# Mutating a minibinder against a phage tail assembly protein

The target was a phage tail assembly protein from Micrococcales.

Target sequence: MATRRTSEKPKYQVVDGKLHAQTPEGEIILPLRFKTKLIRAARDIKNGQGDELDQFFYIIDALGDFDTLAVIDELDFVEETTPLVMEFFKAFGEQQRATTGESRASSN

Starting binder sequence: SLQAYKALKLIFEIMYNILKGPAEIRKELVEKMAKDPKVSEKEKEEAKESLDNFVEDVKDFGEFTEEILEEKKEALEEELAKQ

This is the structural model for those sequences.
Amino acid sequence: MATRRTSEKPKYQVVDGKLHAQTPEGEIILPLRFKTKLIRAARDIKNGQGDELDQFFYIIDALGDFDTLAVIDELDFVEETTPLVMEFFKAFGEQQRATTGESRASSN
Amino acid sequence: SLQAYKALKLIFEIMYNILKGPAEIRKELVEKMAKDPKVSEKEKEEAKESLDNFVEDVKDFGEFTEEILEEKKEALEEELAKQ
């Protein structure tokens, strides 16, 4: 038996409604819920000022709790942070698509 | 519900739009590297490929969210038709 495995954890994986990301600074876990602070952030961006990069950071602040954001702050912006945010957006969308399927099944 | 659909649409629009900032940063870095004689040709090529992949991912994300919104809209219309 080859129990001396190499680490086979995917860099990104959705588990129980949360995005798990493996980074050089450790594992980051981001809930994919429709949280009030995410909606508030999006609404504030619509009404506020700043360029798209300013708004990108504003959304990051809404993604997770304080401890999670501290890990994100240590990541390379180009190689780690922007791919992480992209994967979060994709996973969030997939979660929303899945709830459409459940809603339609319940309505039958 | 209509409120949930509107909230999701707003969020997807913001998500797509704010990815322009990181894309611009990556583009500026690739352009700077292209002019730097200290950067190897391999490094320039890898940076350009990384940028192209990111730009493609942003486009794919936009299409993905449009599909989701269409599906949500159809489901909402079906619910209203049952009233």

All structures and binding changes described here were predicted by a computational model, not measured.

## L10R/R26Y

Mutating two residues in the binder's first helix, L10R/R26Y, gave much lower predicted affinity than the starting sequence. Binder L10 had rested against target A42, R43 and K46, whereas arginine found no lasting partner, perhaps repelled by those positive charges. Binder Y26 kept the hydrogen bond that R26 had made to the target's V78 backbone but lost the one to T82. Either mutation could have been responsible.

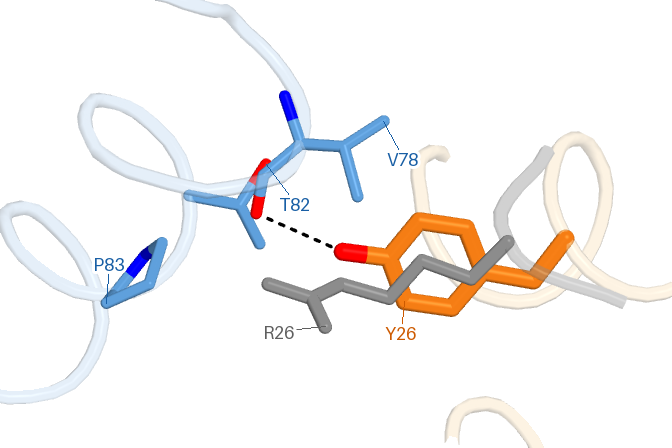
R26Y beside target V78, T82 and P83, with the old side chain gray, the new one orange and target residues blue. In every panel, a dashed line is a polar contact in that particular model; a bond that most other predictions lack is treated as absent in the text.

## L19F

The L19F design ranked far worse than the parent sequence, still the starting binder. In helix 1, leucine had touched target M86 and F89; phenylalanine kept M86 but traded F89 for F56 and V85. The larger ring probably could not sit where leucine had, and reaching new neighbors did not compensate.

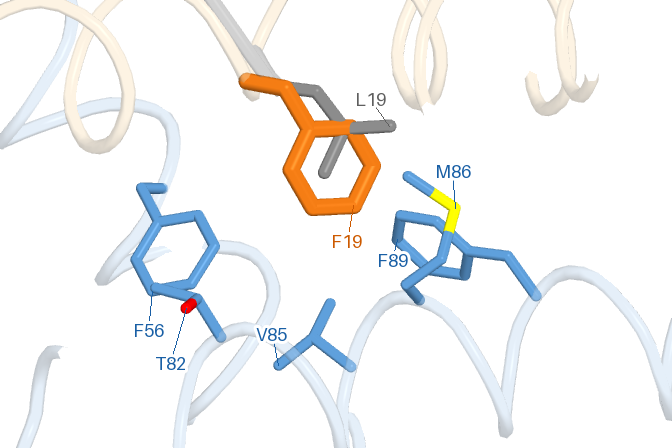
L19F with target F56, T82, V85, M86 and F89.

## F12A/K82N

The calculation strongly disfavored F12A/K82N and produced no reliable binding arrangement. Binder F12, in helix 1, had covered target F92 and G93, while binder K82, near the end of helix 2, had only grazed target S107. Removing the aromatic ring seemed the likelier cause, although neither mutation was tested alone.

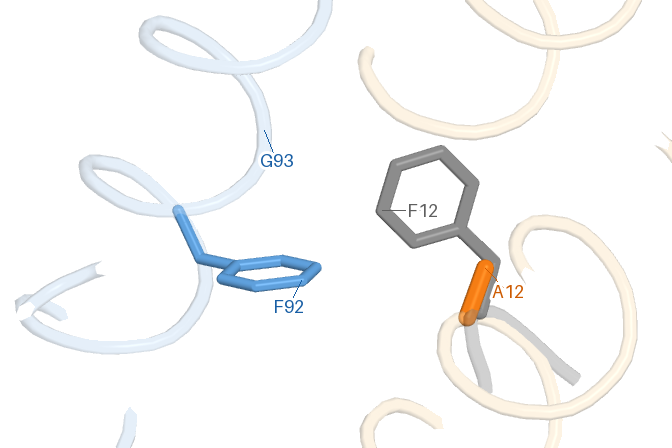
F12A laid onto the parent's pose, with target F92 and G93.

## K72A

Predicted affinity was far lower with K72A in helix 2. The lysine had hydrogen-bonded to the target's Q96 backbone and to T99 and T100, while lying against Q96 and T100. With alanine, the binder could not be placed confidently, suggesting that the long, polar-tipped side chain helped anchor this end.

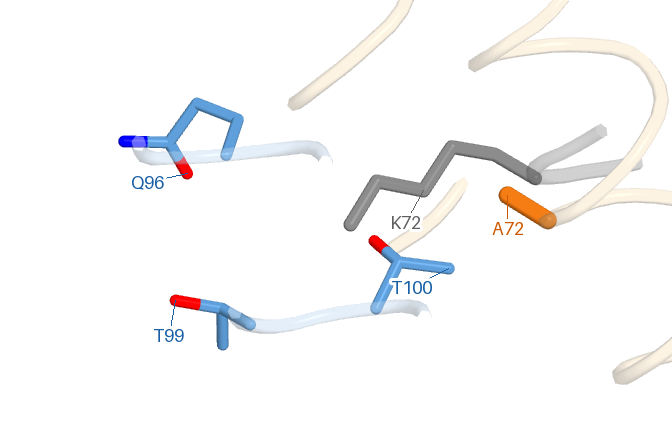
K72A with target Q96, T99 and T100.

## F61W/K72F

Combining F61W and K72F in helix 2 also ranked far worse, leaving the bound structure uncertain. Binder F61 had pressed against target F89 and K90, where tryptophan may have been too bulky. Phenylalanine at binder position 72, like alanine, could not supply lysine's side-chain hydrogen bonds, so that mutation alone might have explained the result.

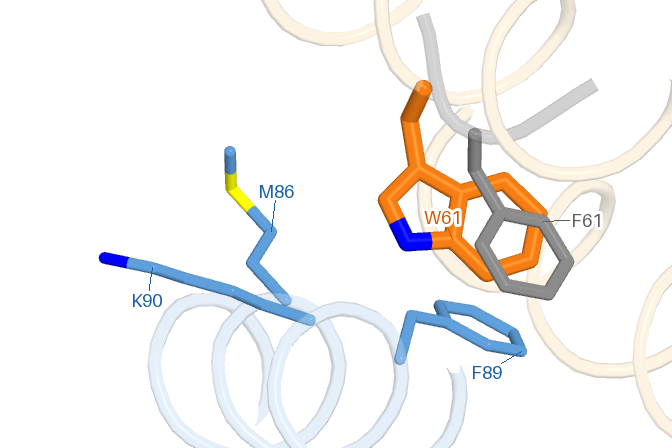
F61W with target M86, F89 and K90.

## D57W

D57W left predicted affinity essentially unchanged and was not kept. This helix 2 residue gave up a salt bridge with target K90 and leaned on target M86 instead. Meanwhile, binder L19 lost contact with target M86, and binder F61 with target K90. The new hydrophobic contact may simply have offset these losses.

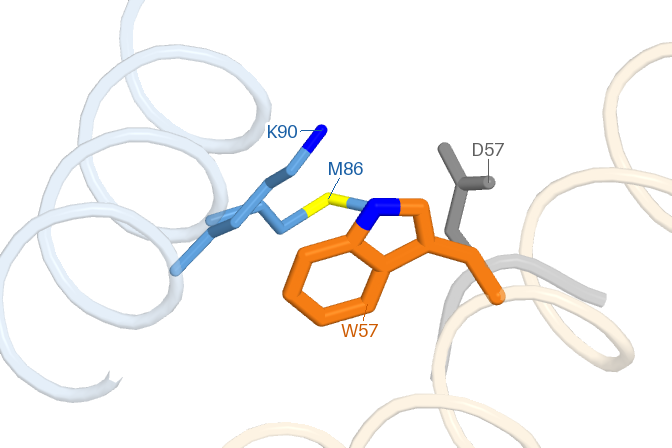
D57W with target M86 and K90.

## R26W

The R26W design ranked better and became the parent sequence. Arginine had hydrogen-bonded to the target's V78 backbone and T82; tryptophan instead lay against both residues. Elsewhere, binder K72 lost a hydrogen bond to target T99. A broad ring apparently suited this patch better than a charged group, perhaps because it buried more nonpolar surface. The earlier, smaller tyrosine had missed target T82, but its pairing with L10R prevented a clean comparison.

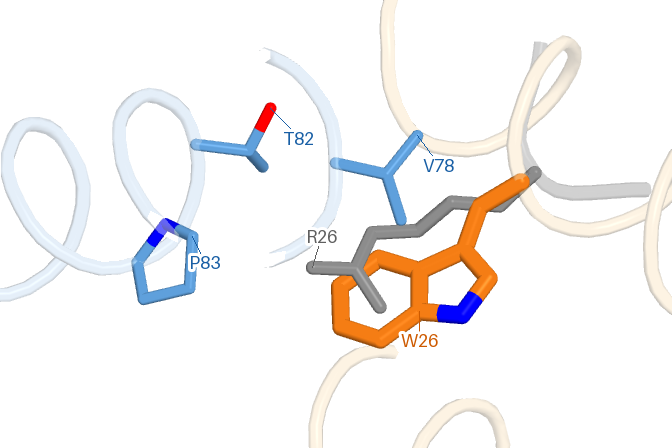
R26W with target V78, T82 and P83.

## A4M/A7D

Adding A4M/A7D near the start of helix 1 was expected to enhance affinity, and both joined R26W in the parent sequence. Binder A4 had just brushed target F34, and methionine made no persistent contact. Binder D7 touched target F34, as alanine had. These contacts did not explain the gain. Longer-range attraction between aspartate and target R43 was conceivable, but neither mutation could be credited individually.

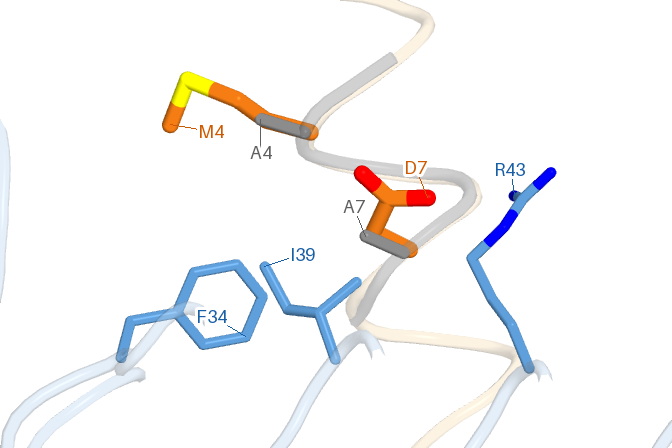
A4M and A7D with target F34, I39 and R43.

## F54Y

Against the new parent sequence, F54Y in helix 2 was heavily disfavored by the calculation. Phenylalanine had contacted target T82 and M86, but tyrosine retained only T82. Binder I14, K20 and W26 also lost their respective contacts with target I59, E52 and T82, although binder F64 gained target K90. Accommodating the added hydroxyl may have shifted the wider interface.

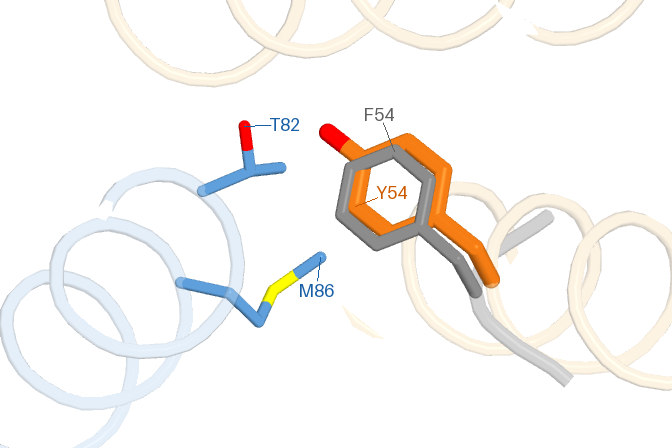
F54Y with target T82 and M86.

## M15I

M15I was expected to reduce affinity sharply, and no dependable complex emerged. From helix 1, methionine had reached the target's aromatic F89 and F92. Isoleucine is also hydrophobic, but it is shorter and branches near the backbone, so it probably could not fit those rings in the same way.

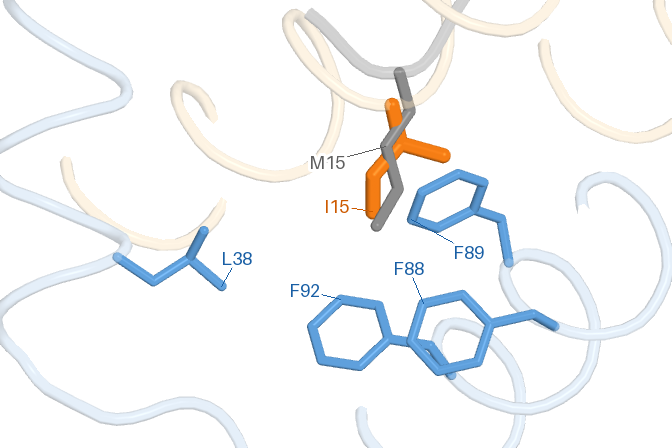
M15I with target L38, F88, F89 and F92.

## I14A/F64Y

A much worse ranking followed I14A/F64Y. In helix 1, binder I14 had spanned target A42, I45 and I59, while alanine reached only A42; binder I18 picked up I45. In helix 2, binder Y64 kept target E94 and R97 but lost phenylalanine's contact with G93. Both mutations reduced local packing, so both may have contributed.

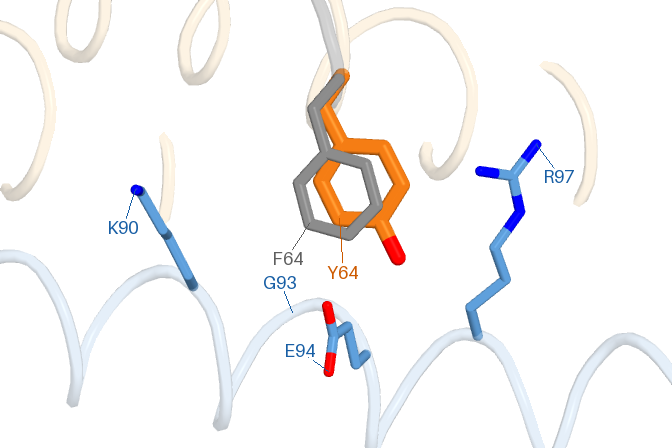
F64Y with target K90, G93, E94 and R97.

## F61L

With F61L, predicted affinity was much lower. Leucine still touched target M86, F89 and K90, but binder M15 lost target F92. New contacts from binder M4 to target F34 and binder D7 to target I39 did not compensate. Phenylalanine probably filled this space more closely: keeping the same neighbors need not mean keeping the same fit.

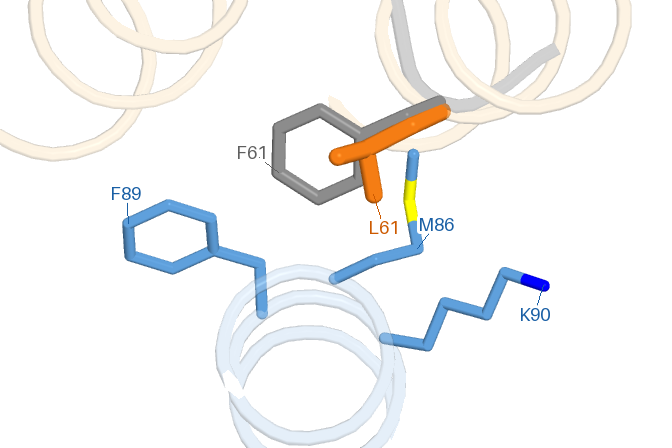
F61L with target M86, F89 and K90.

## I25V

The I25V design ranked about level with the parent sequence and was not carried forward. Valine preserved this helix 1 position's contacts with target L53 and F77, and binder D7 gained target I39. Isoleucine's extra carbon appeared dispensable.

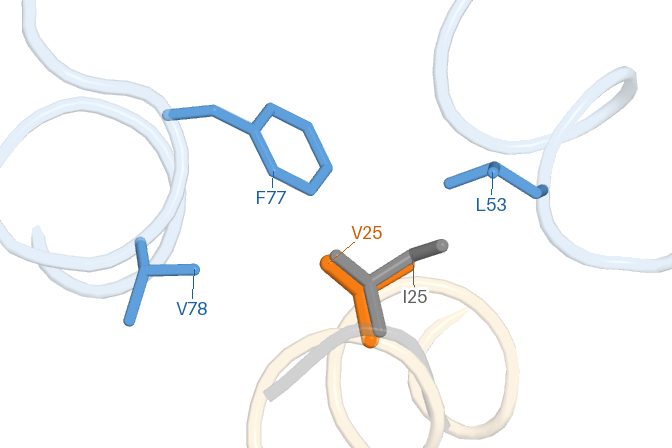
I25V with target L53, F77 and V78.

## L19Q

L19Q was strongly disfavored by the calculation, which could not settle on a bound position. Glutamine put a polar amide where leucine had met the hydrophobic target residues M86 and F89. Together with L19F, this suggested that the site needed both nonpolar chemistry and a leucine-like shape.

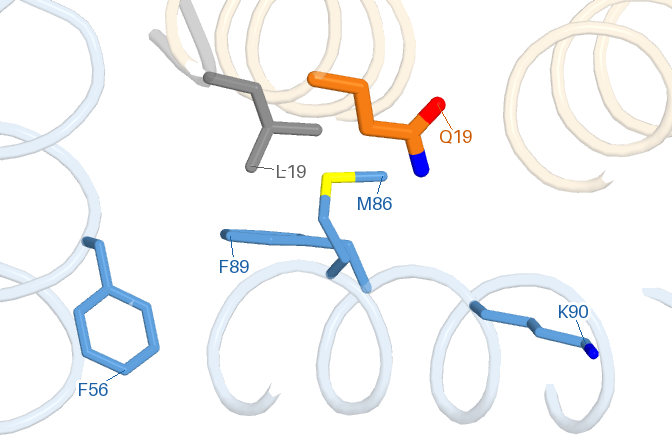
L19Q with target F56, M86, F89 and K90.

## A34E

Predicted affinity held steady with A34E, so the parent sequence was retained. Neither alanine nor glutamate engaged the target consistently from this helix 1 position, which probably explained the tolerance. Added packing of binder D7 against target I39 and binder D57 against target K90 brought no evident benefit.

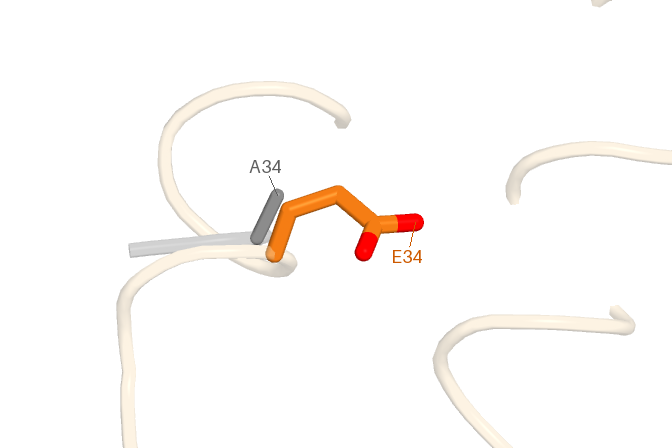
A34E, with no target residue close enough to be drawn.

## D7F/M15L

The helix 1 pair D7F/M15L ranked far worse and yielded no trustworthy complex. D7F replaced a small, charged residue beside target F34 with a bulky ring. M15L shortened and branched the side chain that had reached target F89 and F92. That echoed M15I, although the two mutations' effects could not be separated.

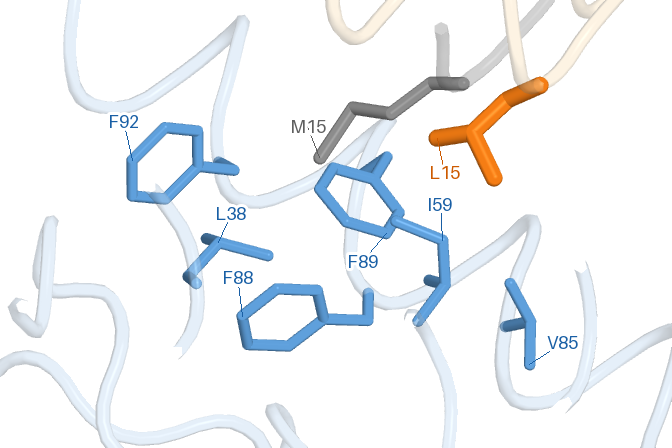
M15L with target L38, I59, V85, F88, F89 and F92.

## L8E/D57H

L8E/D57H was expected to reduce affinity greatly, and the binder's placement became uncertain. L8E put a charge where helix 1 had met target F34 and Q96, while D57H removed the acidic partner of target K90. Because D57W had tolerated losing that salt bridge, L8E was the stronger suspect, though histidine may have lacked tryptophan's compensating contact.

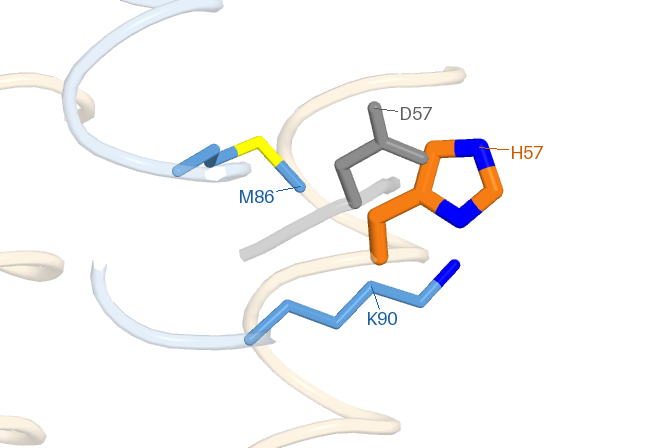
D57H with target M86 and K90.

## A4M/A7D/R26W

The best design carried A4M/A7D/R26W. It ranked far better than the starting binder and had a confidently predicted interface.

Final binder sequence: SLQMYKDLKLIFEIMYNILKGPAEIWKELVEKMAKDPKVSEKEKEEAKESLDNFVEDVKDFGEFTEEILEEKKEALEEELAKQ

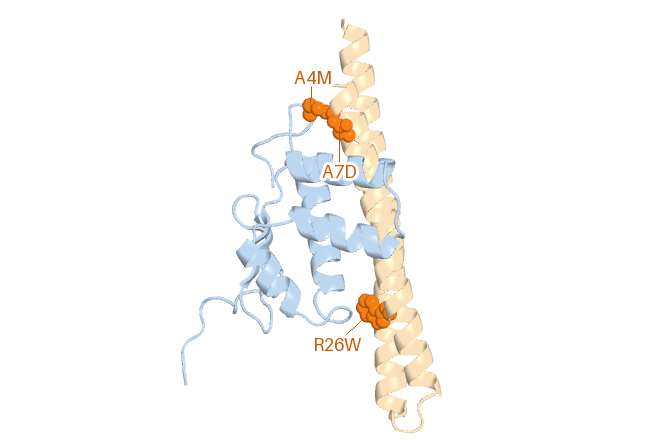
The final complex, with the target pale blue, the binder pale orange and the A4M/A7D/R26W side chains as orange spheres.

## What this target wanted from a binder

The predictions favored a closely fitted hydrophobic face built from both binder helices. Binder M15, L19 and F61 met the target helix bearing M86, F89 and F92, with binder F54 alongside at target T82 and M86. Single mutations supported flexible methionine at 15, leucine at 19 and phenylalanine at 54 and 61. Nonpolar binder L8, L10, F12, I14 and F64 extended this face, though they were changed only in paired mutations. Binder I11, I18 and P22 also packed against the target but went untested.

Around that core, the calculation favored tryptophan at binder position 26, against target V78 and T82, and a hydrogen-bonding lysine at 72, near target Q96 and T99. Binder M4 and D7 were favored as a pair, while positions 25, 34 and 57 each tolerated a substitution without gain.

The predictions argued against shrinking, enlarging or adding polarity to the core side chains tested. Even conservative-looking mutations such as F54Y, M15I and F61L carried large predicted costs.